# Reading the interface between a minibinder and MRH4

The target is the helicase ATP-binding domain of MRH4, a mitochondrial ATP-dependent RNA helicase from Pyricularia oryzae: DAPPPPREEFLLAAETGSGKTLAYLVPAFNALKEAEASDPDIIAYNQRRAEERALLAKNPGSKIKTRPEPHPTMSRPRVVILVPTAELVDQVGRVAKSLSHVAKARTRMISANMSATMIENDVFSPAGIDILISTPHLLASIAESHPNILSRVSHLVVDEADSLLDRSFSEVTTPIIDRALPSIRQLVLCSATIPRRLDNYLASRFPNMRRI

The starting design is a 94-residue helical minibinder: MSENETEEEREERLYRLEVLRALKNELFEKYGKYFKAQYEISDAYLESPDRSEEQLDYLFKKLDEKYGDEADELNAAAELYVEVVEEIDELEAI

Predicted starting complex, target first:
């Protein structure tokens, strides 16, 4: 009955592109791979799903099941990545999907370009969700009506933290962080710059954060 | 072939994605209200401390009774929607 390890907190101070994105995605993918191999709910779900497909292949006219069984991760991503713009949602999402050969990850990218109904359907798909990539205002809106969306977050990334933790953005981003803190094992902030406002925010709220 | 994908294979994949995305949207527009109610039952089940299959089956039976003769069609559409989402995920990862 050992206590859980303390939450890891990192600031990645990097100015450029996909290098920092890979730096925060690789640990998250490792955690998802471990969960797929060891989470008894996921293992049992995969077994039942495989048995259903095999039975239907042998009996094509069978009506054994009349509704999709929900994956245990439905609406409960373990990895959440916050970025400031829809364009960055797409960029980070493409990198995450390119890592599918390393470990399968159900990646959902949501942005204001999608209708509210399409976003809700993607989030609540019974196929499940592993990685949610979103802008902060949109995720906050979803969390108001679906509070469990932040209940299983183990890895939270705030990319472009100098933007997302500035002034009006911080009023939305900080509550998201606070809602996820009880379940987080790793918090990563990425920023090209550390302006005084961000430095003060970090000193106040995350005094033990490691700067890399 | 030593490259990842030929131009013909890429065009076929992109066309398949276009078809699957259109099908996903069509299923959503035609059946979306039913999907939401079904998802709400599933979400509550996943939060249940007991996670009783009997309780889940009961709630889905009540939803099916609400939809009557259309229930089989709506459930088949929901399963197809999941299959479409899964295939889109696979094709986008290439």
């Amino acid at each position: 009955d050992a206590p859980p390890p303390p939450r890891e907190e990192f600031l990645l101070a990097a100015e450029t592109g996909s290098g920092k994105t890979l730096a925060y995605l690789v640990p998250a993918f490792n955690a998802l791979k471990e969960a797929e191999a060891s989470d008894p709910d996921i293992i049992a779900y995969n077994q039942r799903r495989a048995e259903e497909r095999a039975l239907l292949a042998k009996n094509p006219g069978s009506k054994i099941k009349t509704r999709p069984e929900p994956h245990p991760t439905m609406s409960r991503p373990r990895v959440v990545i916050l970025v400031p713009t829809a364009e960055l949602v797409d960029q980070v999402g493409r990198v995450a999907k390119s890592l599918s050969h390393v470990a399968k990850a159900r990646t959902r990218m949501i942005s204001a370009n999608m209708s509210a109904t399409m976003i809700e359907n993607d989030v609540f798909s019974p196929a499940g969700i592993d990685i949610l990539i979103s802008t902060p205002h949109l995720l906050a809106s979803i969390a108001e009506s679906h509070p469990n969306i932040l209940s299983r977050v183990s890895h939270l990334v705030v990319d472009e933290a100098d933007s997302l933790l500035d002034r009006s953005f911080s009023e939305v981003t900080t509550p998201i962080i606070d809602r996820a803190l009880p379940s987080i094992r790793q918090l990563v902030l990425c920023s090209a710059t550390i302006p005084r406002r961000l430095d003060n925010y970090l000193a106040s709220r995350f005094p033990n954060m490691r700067r890399i | 072939m030593s490259e990842n994908e030929t131009e013909e294979e890429r065009e076929e994949r992109l066309y398949r994605l276009e078809v699957l995305r259109a099908l996903k949207n069509e299923l959503f527009e035609k059946y979306g209200k039913y999907f939401k109610a079904q998802y709400e039952i599933s979400d509550a089940y996943l939060e249940s401390p007991d996670r009783s299959e009997e309780q889940l089956d009961y709630l889905f039976k009540k939803l099916d009774e609400k939809y009557g003769d259309e229930a089989d069609e709506l459930n088949a559409a929901a399963e197809l929607y999941v299959e479409v989402v899964e295939e889109i995920d696979e094709l986008e990862a290439i």

The target site includes a proline-rich loop from Lys65 to Arg76, a helix carrying Thr117 through Phe124, and the loop that follows at Pro126. Its prolines offer nonpolar surface, while its arginines and lysines offer positive charge. All structures here are predicted, and every effect on binding is computed from them rather than measured. Each variant is compared with the baseline, the best design so far, and its replacements are kept only if it does better.

## Along the proline-rich loop

What happens if we change binder glutamine 38 to methionine, where the glutamine only grazes target Pro68? The modelled interaction gets stronger, and this becomes the baseline. Met38, in the first helix, packs against target Pro68 and Pro70, probably because a flexible nonpolar chain suits proline rings better than an amide does.

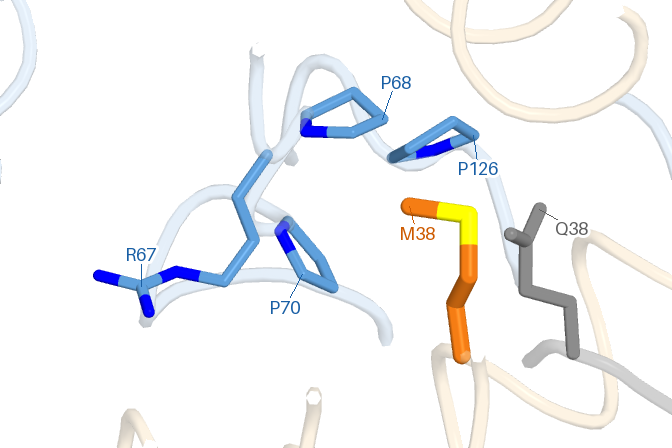
Glutamine 38 (gray) to methionine (orange), with target Arg67, Pro68, Pro70 and Pro126 in blue. Throughout, dashed lines are the polar contacts of just the one model drawn; some don't hold up in repeat predictions, and the text doesn't count them.

What about tyrosine 39 to asparagine together with serine 42 to histidine? The tyrosine lies against target Met74, Ser75 and Phe124, and the serine just reaches Pro70. The pair gives a predicted gain and is carried forward. Asn39 keeps the Met74 and Phe124 contacts and hydrogen-bonds to Ser75, while His42 meets target Pro70 and Pro72 and bonds to the Pro70 backbone. Either replacement, or both, could be responsible.

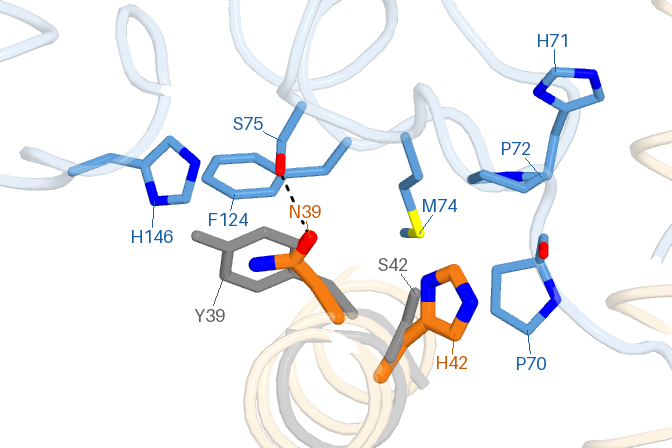
Tyrosine 39 to asparagine and serine 42 to histidine, with target Pro70, Pro72, Met74, Ser75 and Phe124.

In the binder's second helix, Leu56 rests against target Arg48 and Glu69, and Asp57 forms a salt bridge with target Arg67. What follows from leucine 56 to alanine and aspartate 57 to glutamate? The variant is predicted to destabilize the complex. Both new residues merely brush Arg67, so lost packing, the lost salt bridge or both may be the cause.

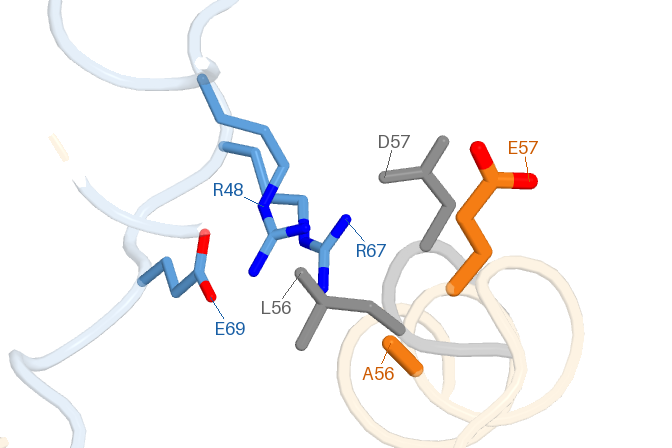
Leucine 56 to alanine and aspartate 57 to glutamate, with target Arg48, Arg67 and Glu69.

## The target helix around Asn121

Binder Phe28 covers target Thr117, Glu120 and Asn121, while binder Asp43 pairs with target Arg76. How do phenylalanine 28 to lysine and aspartate 43 to asparagine fare? The predicted loss is large. Lys28 touches Asn121 and bridges to target Asp122, and Asn43 hydrogen-bonds to Arg76, but binder Asn25 and Tyr81 lose their hydrogen bonds to Asn121. The ring may organize this patch, though its effect is not isolated.

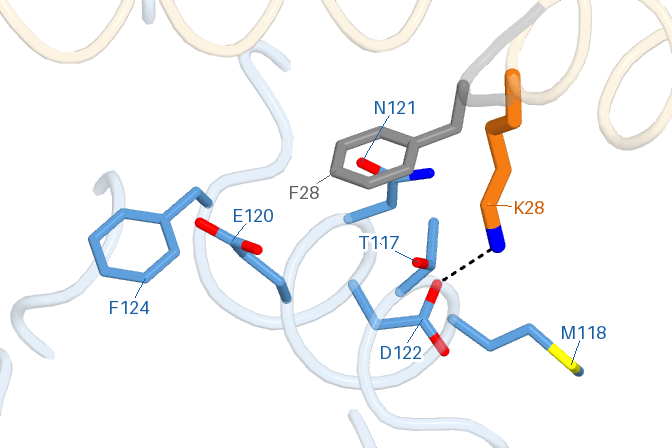
Phenylalanine 28 to lysine, with target Thr117, Glu120, Asn121 and Asp122.

And phenylalanine 28 to tryptophan, with tyrosine 81 to phenylalanine? Tyr81, in the third helix, contacts target Ser125 and Pro126 besides bonding to Asn121. Predicted binding is about the same. Trp28 keeps the old packing, reaches target Phe124 and hydrogen-bonds to Glu120, while Phe81 still packs but loses the hydrogen bonds. Both may be tolerated, or their effects may cancel.

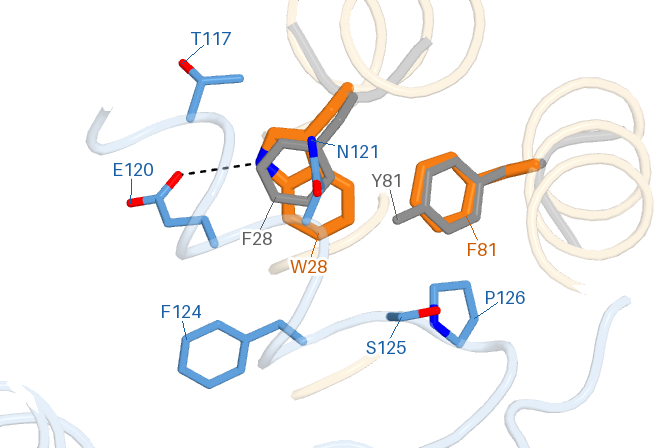
Phenylalanine 28 to tryptophan and tyrosine 81 to phenylalanine, with target Glu120, Asn121, Phe124 and Pro126.

## Around the target's arginines

Binder Glu53 leans on target Arg48, and binder Asp72 forms a salt bridge with target Lys65. What do glutamate 53 to aspartate and aspartate 72 to glutamate do? The modelled interaction hardly changes. Asp53 gains a salt bridge to Arg48 while Glu72 loses steady contact, possibly an even trade.

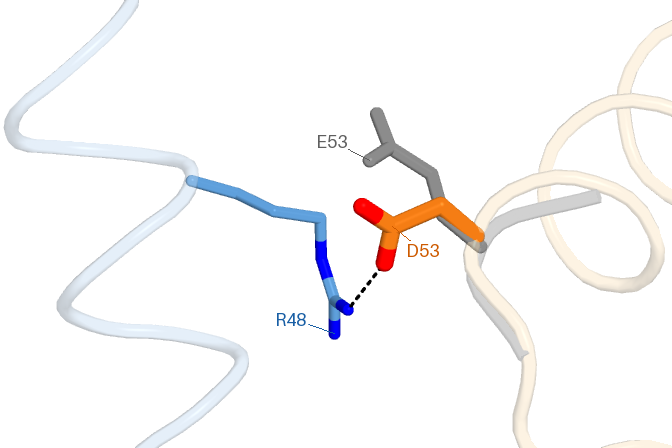
Glutamate 53 to aspartate, beside target Arg48.

What if the only replacement is leucine 56 to serine, at the contact with target Arg48 and Glu69? This is predicted to diminish binding. Serine only skims target Arg67 and Glu69. As with alanine, a short side chain seems unable to supply leucine's packing against the long stems of charged residues.

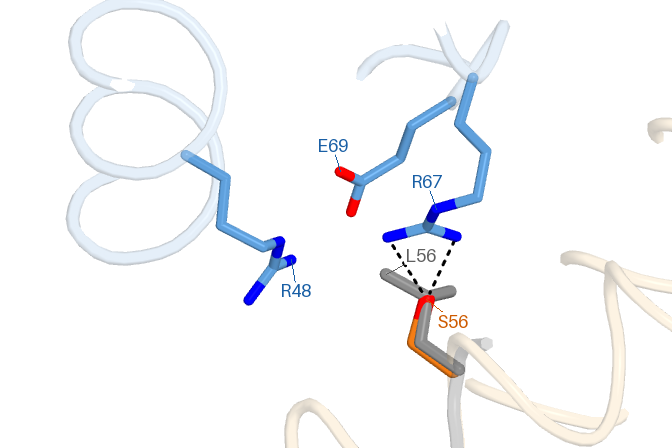
Leucine 56 to serine, with target Arg48, Arg67 and Glu69.

What does aspartate 43 to lysine do, given the aspartate's salt bridge with target Arg76? Predicted binding holds level. Lys43 bridges to target Glu120, contacts Ser75 and hydrogen-bonds to His146, while binder Glu47 loses its own bridge to Arg76. The new partners apparently compensate. This tolerance also points toward position 28 as the source of the earlier large loss.

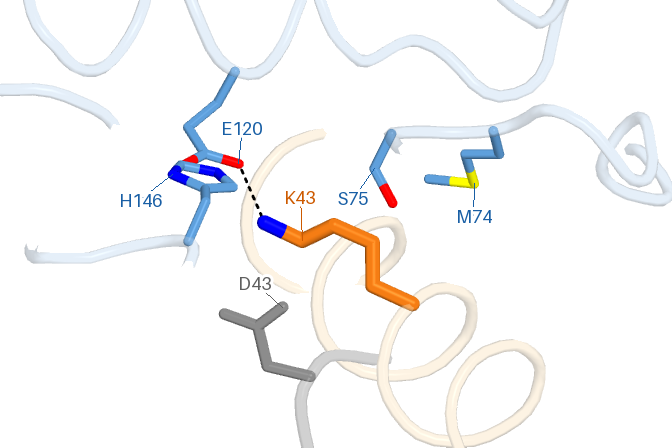
Aspartate 43 to lysine, with the old binder laid onto the new pose near target Ser75, Glu120 and His146.

## The prolines and their neighbours

Binder Asn75 sits against target Pro68, so what comes of asparagine 75 to leucine? There is no clear predicted change. Leucine also rests on Pro68, and contacts elsewhere are both gained and lost, suggesting that the amide is dispensable.

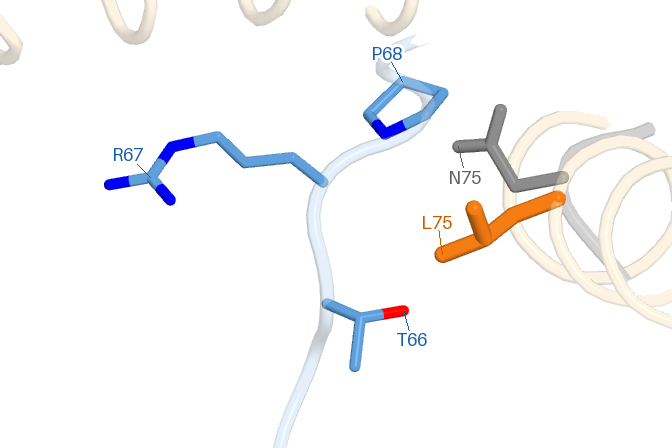
Asparagine 75 to leucine, with target Thr66, Arg67 and Pro68.

Binder Lys24 touches target Asn121 and pairs with Asp122, while binder Phe60 lies against target Arg67 and Pro70. Where do lysine 24 to glycine and phenylalanine 60 to aspartate lead? The modelled interaction gets much weaker. Gly24 has no lasting contact, and Asp60 bridges to Arg67 but leaves Pro70. Lost packing, the lost Asp122 pairing and glycine's tendency to loosen helices could all contribute.

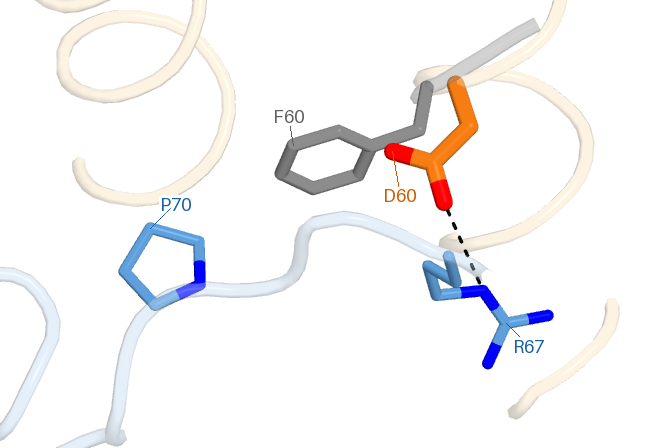
Phenylalanine 60 to aspartate, with target Arg67 and Pro70.

How about asparagine 75 to tryptophan at target Pro68, plus aspartate 89 to glutamine, where the aspartate pairs with target Arg108? The complex is predicted to be about as stable as before. Trp75 spans target Thr66 and Pro68, while Gln89 loses the bridge and only grazes target Lys104 through Arg106. Extra packing may offset that loss, or neither may matter much.

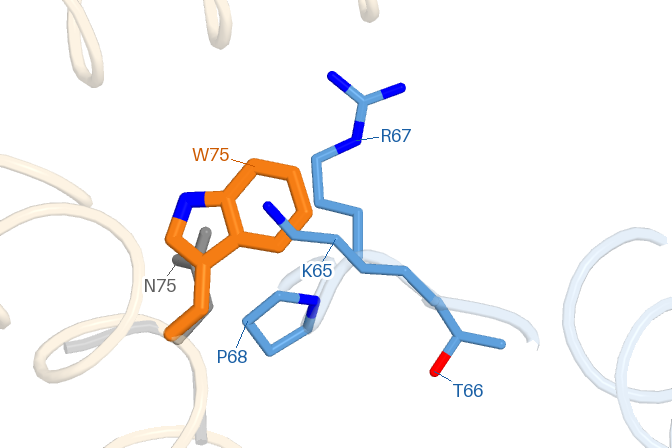
Asparagine 75 to tryptophan, with target Lys65 through Pro68.

Binder Phe35 contacts target Pro126, and binder Glu47 bridges to target Arg76. What is the effect of phenylalanine 35 to leucine and glutamate 47 to leucine? The result is a predicted loss. Leu35 still meets Pro126, but Leu47 scarcely reaches target Arg76 and Asn148. The missing charge pair is a plausible cause, although the smaller residue at 35 may also contribute.

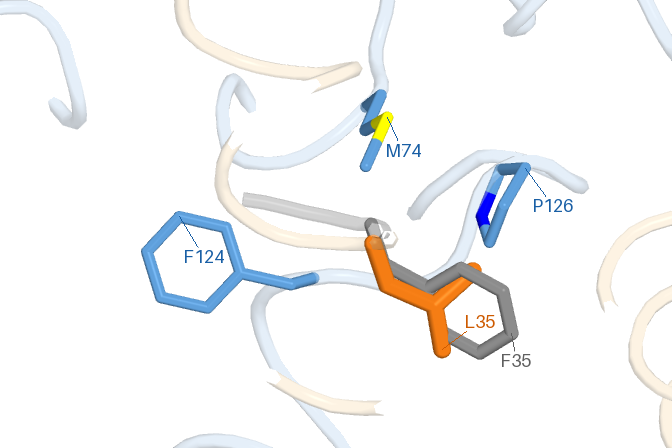
Phenylalanine 35 to leucine, with target Met74, Phe124 and Pro126.

What should we expect from leucine 46 to tyrosine and alanine 78 to valine? The leucine touches target Asp41, Pro72 and Arg76, and the alanine touches Pro68. Together the replacements are predicted to boost binding, and both join the baseline. Tyr46 keeps Asp41 and Pro72, Val78 spans target Pro68 and Pro126, and binder His42 now contacts target Met74 and bonds to the Pro72 backbone. Fuller packing may explain the gain, but neither replacement can be credited alone.

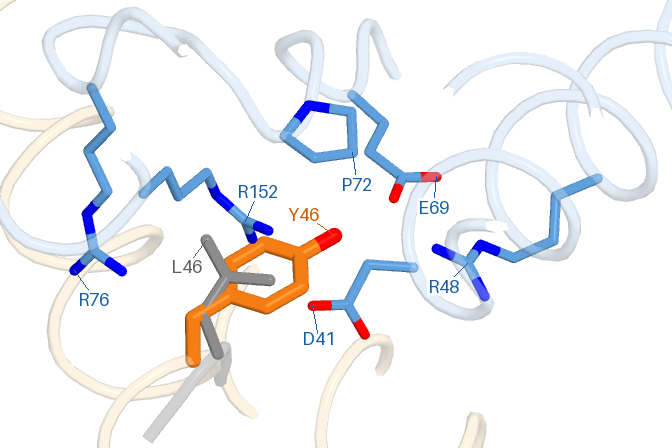
Leucine 46 to tyrosine, with target Asp41, Pro72 and Arg76.

## The flanks of the interface

Binder Lys24 pairs with target Asp122, and binder Asn25 hydrogen-bonds to target Asn121. How does the complex respond to lysine 24 to isoleucine and asparagine 25 to tyrosine? The modelled interaction weakens. Ile24 finds no steady partner, and Tyr25 lies against target Met118 and Asn121. That packing seems not to repay the lost polar contacts.

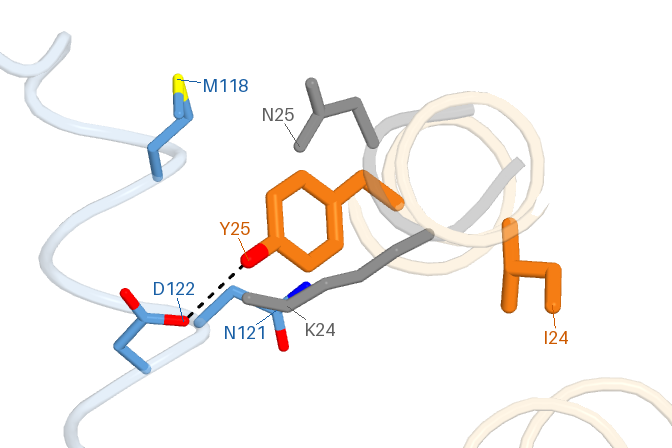
Lysine 24 to isoleucine and asparagine 25 to tyrosine, with the old binder laid onto the new pose near target Met118, Asn121 and Asp122.

What about glutamate 47 to aspartate with valine 85 to phenylalanine? The glutamate bridges to target Arg76 and touches Asn148, and the valine sits on target Ala127. The variant is predicted to diminish binding. Asp47 keeps the bridge and hydrogen-bonds to Asn148, while Phe85 moves to target Arg108 and Ser125. These contacts offer no clear explanation.

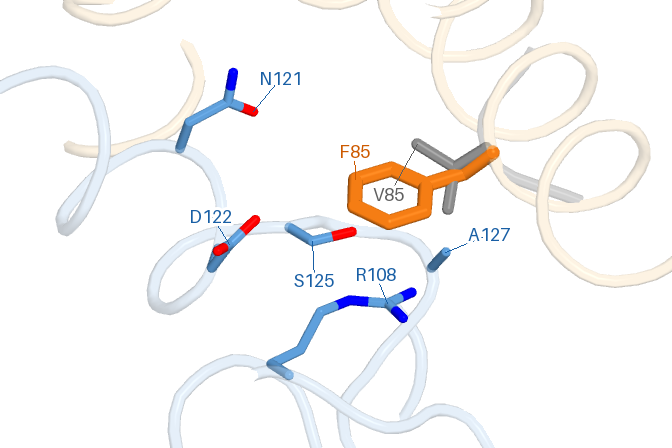
Valine 85 to phenylalanine, with target Arg108, Ser125 and Ala127.

Binder His42 nestles against target Pro70, Pro72 and Met74, and Arg51, in a binder loop, pairs with target Asp41. What do histidine 42 to valine and arginine 51 to aspartate bring? Predicted binding is essentially unchanged. Val42 keeps only Pro70, and Asp51 has no stable contact. A new bridge from binder Asp64 to target Arg67 may compensate, or the lost contacts may count for little.

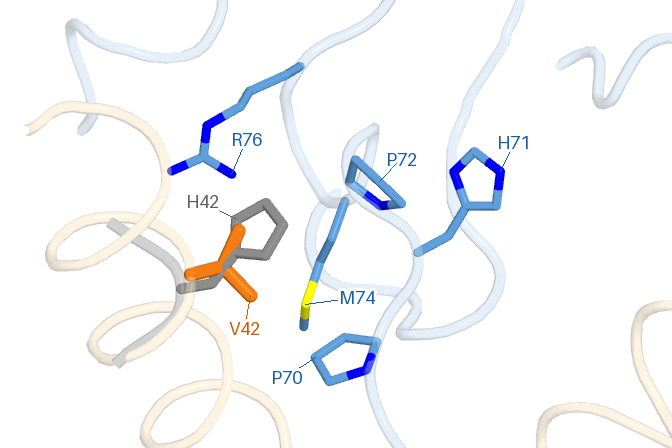
Histidine 42 to valine, with target Pro70, Pro72 and Met74.

## The whole interface

The best design carries Met38, Asn39, His42, Tyr46 and Val78, with a confidently modelled interface and a large predicted gain over the start: MSENETEEEREERLYRLEVLRALKNELFEKYGKYFKAMNEIHDAYYESPDRSEEQLDYLFKKLDEKYGDEADELNAAVELYVEVVEEIDELEAI

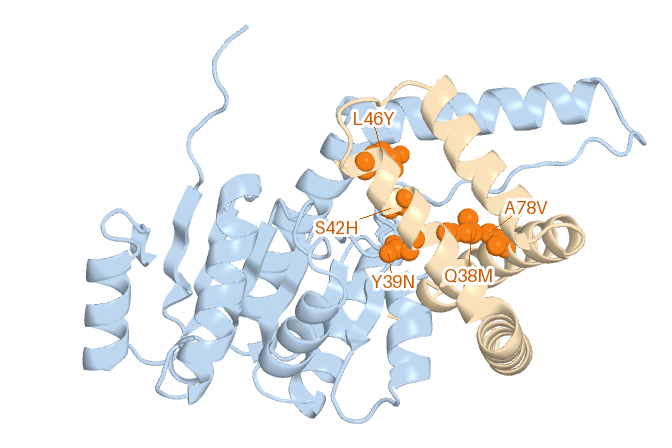
The final complex, with the target pale blue, the binder pale orange and side chains that differ from the start as orange spheres.

What, then, does this target want from a binder? The predictions favor nonpolar packing against its prolines. The clearest case is methionine at binder position 38. Tyr46 with Val78, and Asn39 with His42, help as pairs, though the histidine appears replaceable. Position 56 favors leucine's bulk over a short side chain.

Paired replacements suggest, less directly, keeping aromatic rings at binder positions 28 and 60, Lys24 and Asn25 facing target Asp122 and Asn121, and binder Phe35, Glu47 and Val85. Positions 43 and 75 accept quite different side chains.

The predictions argue against shortening Leu56, stripping the polar contacts around target Asn121 without compensation, and trading the rings at 28 or 60 for charges. Both variants that make that trade gain a salt bridge there, yet suffer the largest predicted losses.